# Reshaping a minibinder for the UPF0102 protein NGR_c36770

The target, NGR_c36770 from Sinorhizobium fredii: MKAERPDGRKLRALKRGHLAEYRAALCLIVKGYRIVAMRYRTKLGEIDIIARRGDLIACVEVKARASFDGAVFAVSDTAQRRIRAASDVWLSRQADFHCLSVRYDIVAVMPWRWPRHLPDAF

The starting binder, 68 residues long: EPPKIYTPAEKARIRRLALAGAEHVARKTGEEGDRAGVAFFVDGAMEAVKDGRPEEQIMLVIRLFLNH

The site centres on a target helix bearing the largely nonpolar Leu19, Tyr22, Leu26, Ile29 and Val30, along with His18 and Arg23. Around it, the target offers strand residues Arg34, Ile35 and Met38 and a loop carrying Trp112 and Trp114.

All structures and binding effects here are computed, and none is measured. Each mutant is built on and compared with the template, the best design so far.

## R53P

Q: Is binding enhanced by R53P?

A: No, it is predicted to diminish. Arg53, in a binder loop, rests against target Ile29 and Gly32 and hydrogen-bonds to their backbone. Proline cannot donate such bonds, which may explain why the mutant has no reliable placement.

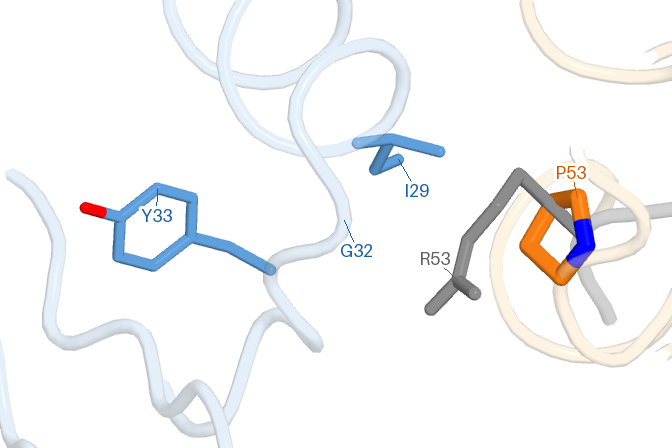
R53P near target Ile29, Gly32 and Tyr33, with the old side chain gray, the new one orange and target residues blue. Throughout, dashed lines are the polar contacts of just the one model drawn; some don't hold up in repeat predictions, and the text doesn't count them.

## A36G/L64M

Q: What's the verdict on A36G/L64M?

A: Indifferent: no real change in predicted binding. In binder helix 3, flexible Met64 meets target Tyr22 and Met38 as leucine does, while Gly36 in helix 2 nearly loses target Trp112. Elsewhere, one hydrogen bond appears and a salt bridge goes. The template stays.

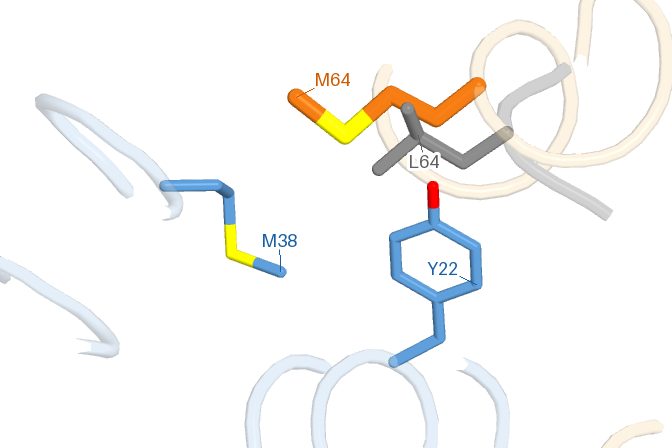
L64M beside target Tyr22 and Met38.

## E56Y/H68E

Q: After E56Y/H68E, how well does the design bind?

A: Less well, by prediction, and its position becomes uncertain. In the template, Glu56 of helix 3 forms a salt bridge with target Arg34, and the terminal His68 leans on target His18. Tyrosine removes one charge and glutamate introduces another, so either could be responsible.

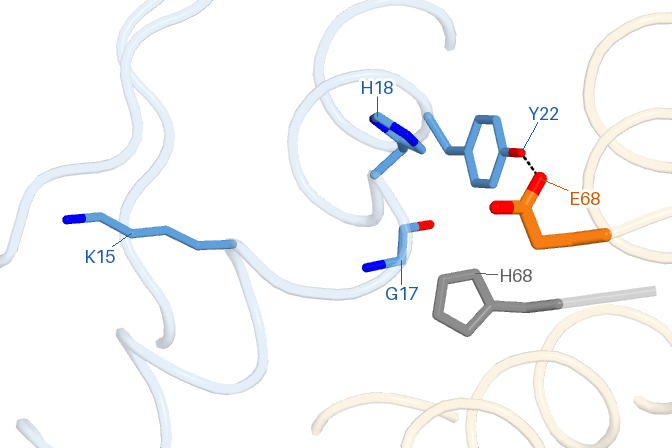
H68E near target His18 and Tyr22.

## Q57Y/L64F

Q: Does Q57Y/L64F enhance binding?

A: No, predicted binding falls sharply, leaving no dependable model of the complex. Binder Gln57, in helix 3, hydrogen-bonds to the backbone of target Ile35, while binder Leu64 lies against target Tyr22 and Met38. An aromatic ring may fit poorly at either position.

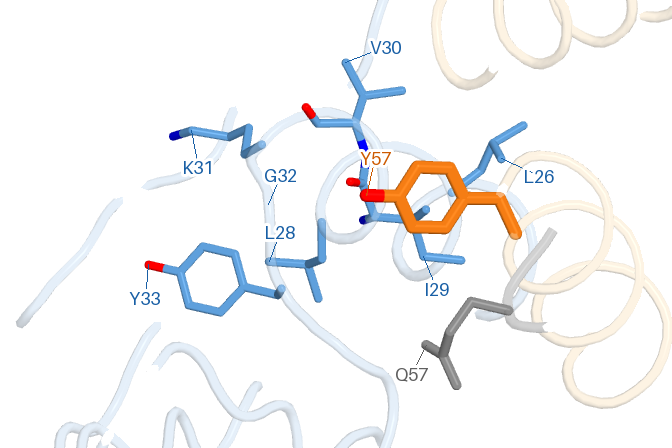
Q57Y laid onto the template's pose, near target Leu26, Ile29 and Tyr33.

## E31D/L64W

Q: What's the verdict on E31D/L64W?

A: Unfavorable: weaker predicted binding, with no clear docking position. Binder loop residue Glu31 only grazes target Arg16 and Leu19. Tryptophan crowding target Tyr22 and Met38 is a plausible cause, although this pair cannot isolate it.

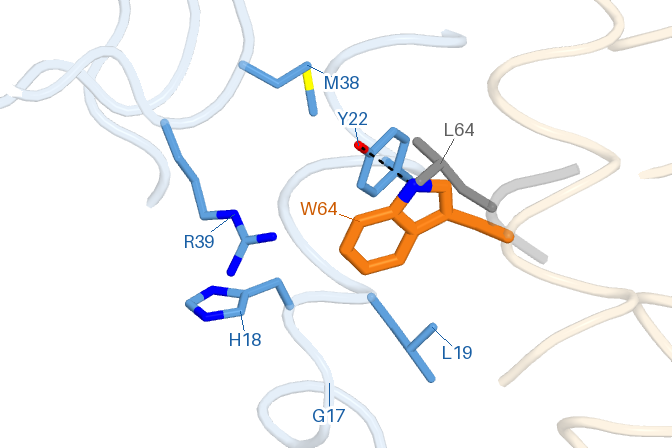
L64W among target His18, Tyr22 and Met38.

## F41L

Q: After F41L, how well does the design bind?

A: Far better, the prediction says. Phe41 in binder helix 2 presses on target Leu26, which the smaller leucine hardly reaches. Meanwhile, binder Phe40 gains target Arg23 and Trp114, and binder Arg53 bonds to the backbone of target Val30, though binder Val61 loses target Tyr22. Trimming the ring may let its neighbours settle. This mutant becomes the template.

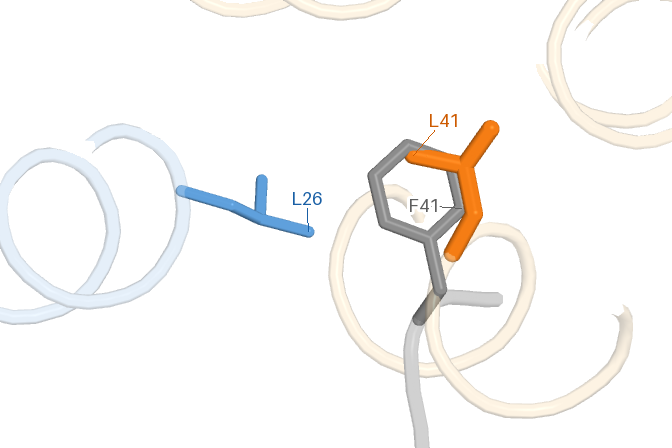
F41L beside target Leu26.

## G44R

Q: Is binding enhanced by G44R?

A: No, it is predicted to diminish greatly. Gly44 in binder helix 2 just brushes target Leu26, Val30 and Trp114. The mutant cannot be placed reliably, perhaps because a long, charged side chain suits this greasy patch poorly.

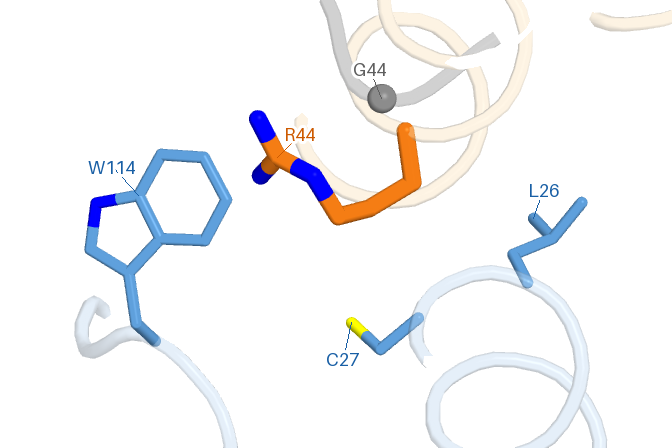
G44R near target Leu26, Cys27 and Trp114.

## Q57E

Q: What's the verdict on Q57E?

A: Unfavorable: much weaker computed binding, and no settled complex. Binder Gln57 touches target Ile29, Arg34 and Ile35, bonding to the last one's backbone. Glutamate has nearly the same shape but is charged and lacks the amide's donor group, which suggests that this hydrogen bond matters.

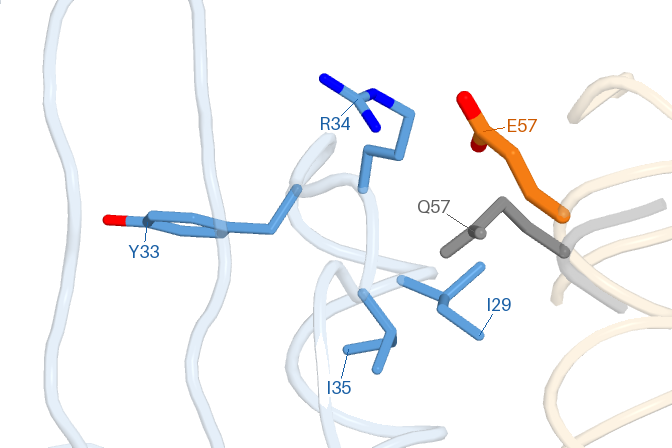
Q57E beside target Ile29, Arg34 and Ile35.

## F40Y

Q: After F40Y, how well does the design bind?

A: About as well as before, by prediction. In binder helix 2, Phe40 contacts target Arg23, Trp114 and Pro115. Tyrosine meets target Leu14, Arg23 and Val109 and bonds to the backbone of target Met110 and Arg113. Binder Arg53 loses its bond to target Val30, possibly offsetting the gains. The edit is not kept.

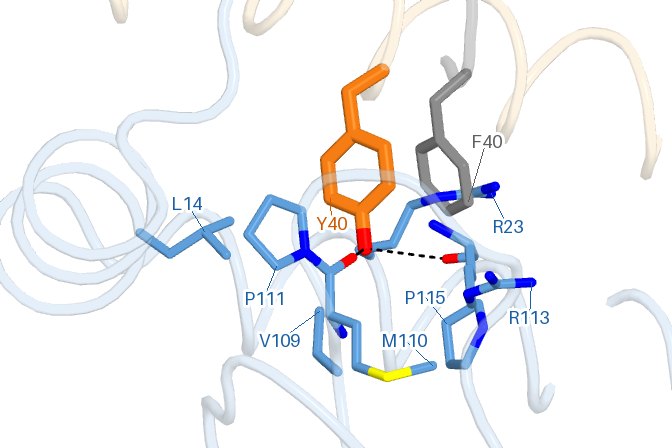
F40Y among target Arg23, Met110 and Arg113.

## E31I/G44Y

Q: Does E31I/G44Y enhance binding?

A: No, modelled binding drops steeply and the placement is uncertain. Both original binder residues touch the target only lightly. Tyrosine may be too bulky beside target Leu26 and Trp114, or isoleucine may disturb the binder's loop.

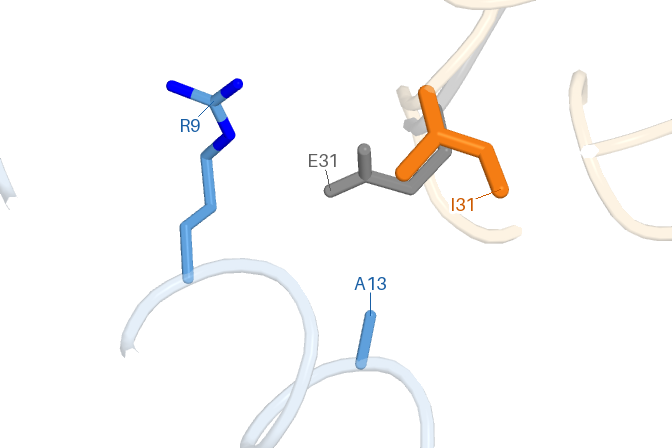
E31I laid onto the template's pose, near target Arg9 and Ala13.

## E56D/I58W

Q: What's the verdict on E56D/I58W?

A: Unfavorable: far weaker predicted binding, without a trustworthy pose. Both edits lie in binder helix 3. The shorter aspartate may strain the salt bridge to target Arg34, and tryptophan adds bulk where isoleucine only skims target Ile29.

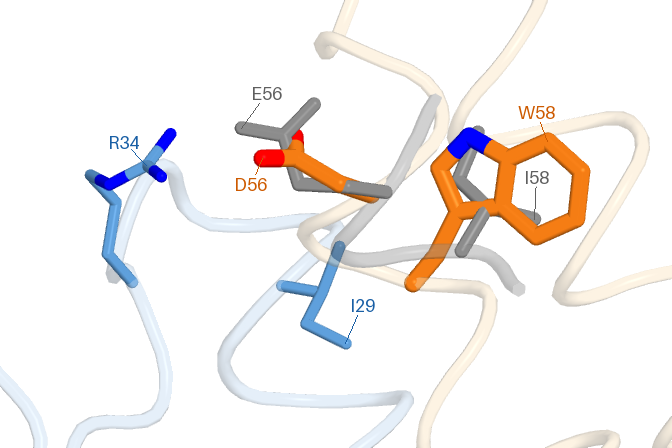
E56D/I58W laid onto the template's pose, near target Ile29 and Arg34.

## F40S/G44L

Q: After F40S/G44L, how well does the design bind?

A: It is expected to bind far better. Where glycine offered almost nothing, binder Leu44 nestles among target Arg23, Leu26, Cys27, Trp114 and Pro115. Binder Ser40 gives up the ring's contacts with those last two and hydrogen-bonds to target Arg23. Binder Glu31 also gains a bond to the backbone of target His18.

Shrinking position 40 may make room for leucine, whereas arginine and tyrosine at 44 had Phe40 as a neighbour. Neither edit is tested alone, so the credit belongs to the pair. Both join F41L in the template.

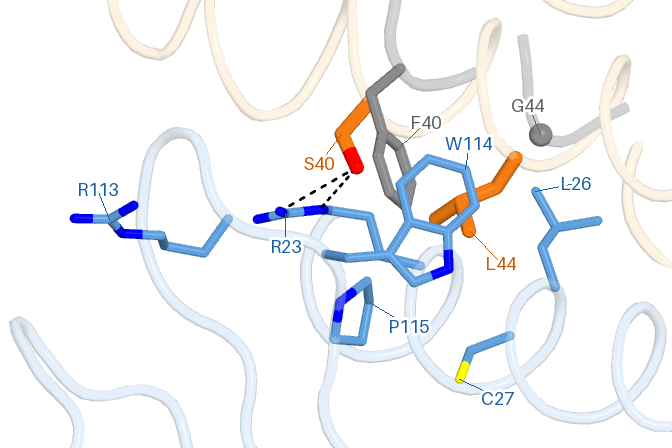
F40S/G44L among target Arg23, Leu26, Cys27, Trp114 and Pro115.

## L41W/R53H

Q: Is binding enhanced by L41W/R53H?

A: No, it is predicted to weaken greatly, with no convincing arrangement. Binder Leu41 now sits against target Leu19, Tyr22 and Arg23, where tryptophan may not fit. Histidine may also be too short to keep arginine's bond to the backbone of target Val30.

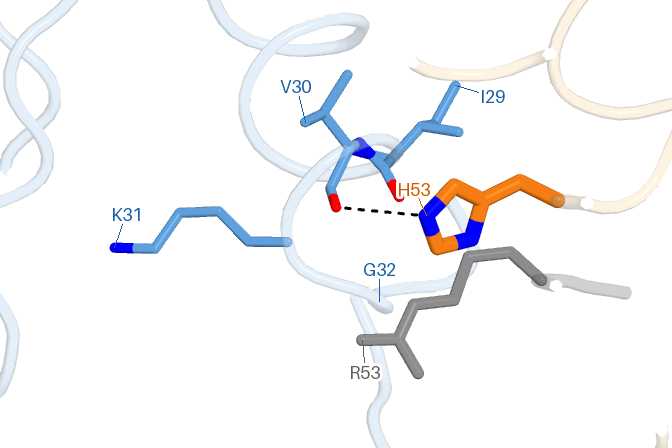
R53H near target Ile29, Val30 and Gly32.

## Q57I/H68W

Q: What's the verdict on Q57I/H68W?

A: Unfavorable: much weaker modelled binding, and an unresolved pose. Isoleucine cannot reproduce binder Gln57's bond to the backbone of target Ile35. Tryptophan may also upset binder His68's contact with target His18 and its hydrogen bond to target Tyr22.

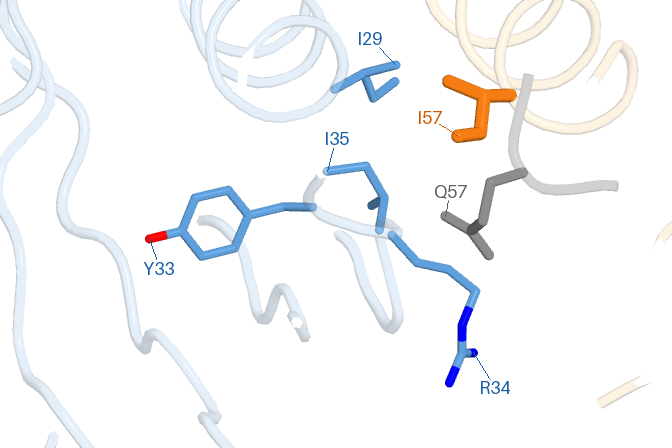
Q57I beside target Ile29, Arg34 and Ile35.

## A36E

Q: After A36E, how well does the design bind?

A: About as well as before, as computed. Binder Ala36 rests on target Trp112. Glutamate keeps that contact, bonds to the same residue's backbone and forms a salt bridge with target Arg23. The cost of stripping water from the charge may cancel these gains. The template is unchanged.

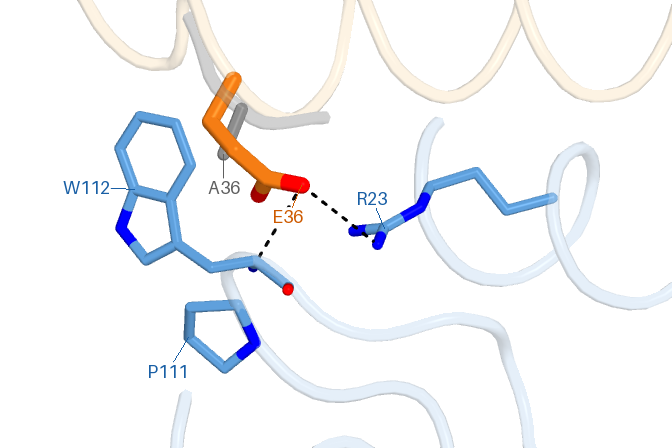
A36E near target Arg23, Pro111 and Trp112.

## A22F/G37S

Q: Does A22F/G37S enhance binding?

A: No, predicted binding is greatly diminished. Ala22 in binder helix 1 and Gly37 in helix 2 both graze target Leu19. In the mutant, Phe22 reaches target Leu26, while Ser37 finds no lasting partner. Binder Glu31 and Asp34 lose target Leu19, and the bond to target His18 disappears, so added bulk may displace the binder's loop.

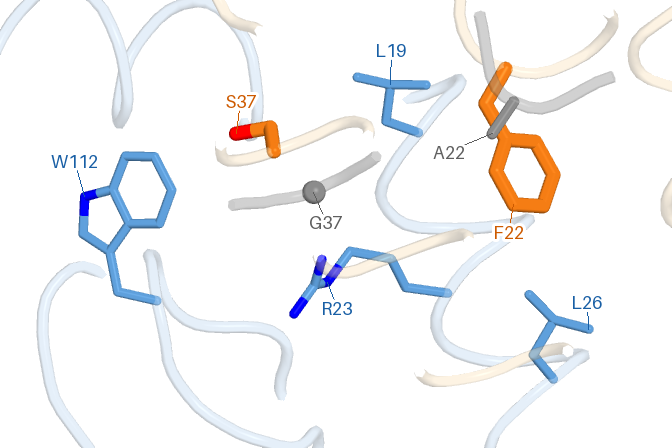
A22F/G37S near target Leu19, Arg23 and Leu26.

## What this target wants

The best design, F40S/F41L/G44L, is predicted to bind far better than the start: EPPKIYTPAEKARIRRLALAGAEHVARKTGEEGDRAGVASLVDLAMEAVKDGRPEEQIMLVIRLFLNH

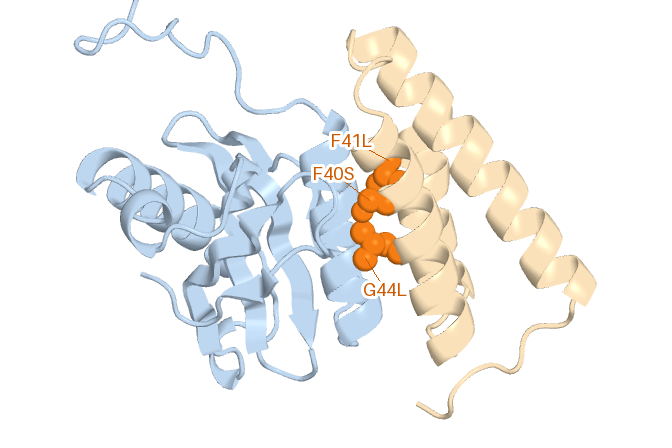
The final complex, with the target pale blue, the binder pale orange and side chains that differ from the start as orange spheres.

The predictions favor medium-sized nonpolar side chains along the target helix. On the binder, that means leucine at 41 and leucine at 44 paired with a small, polar Ser40, supported by Val25, Val61, Leu64 and Phe65. They also favor keeping the binder's hydrogen-bond donors Arg53 and Gln57, which reach the target backbone at Val30 and Ile35.

Extra polar contacts from binder Glu36 or Tyr40 bring no clear predicted benefit. The clearest things to avoid in the binder are proline at 53, glutamate at 57 and arginine at 44. Aromatic replacements at 22, 41, 44, 58 and 64 also look risky, although that evidence comes mostly from paired edits.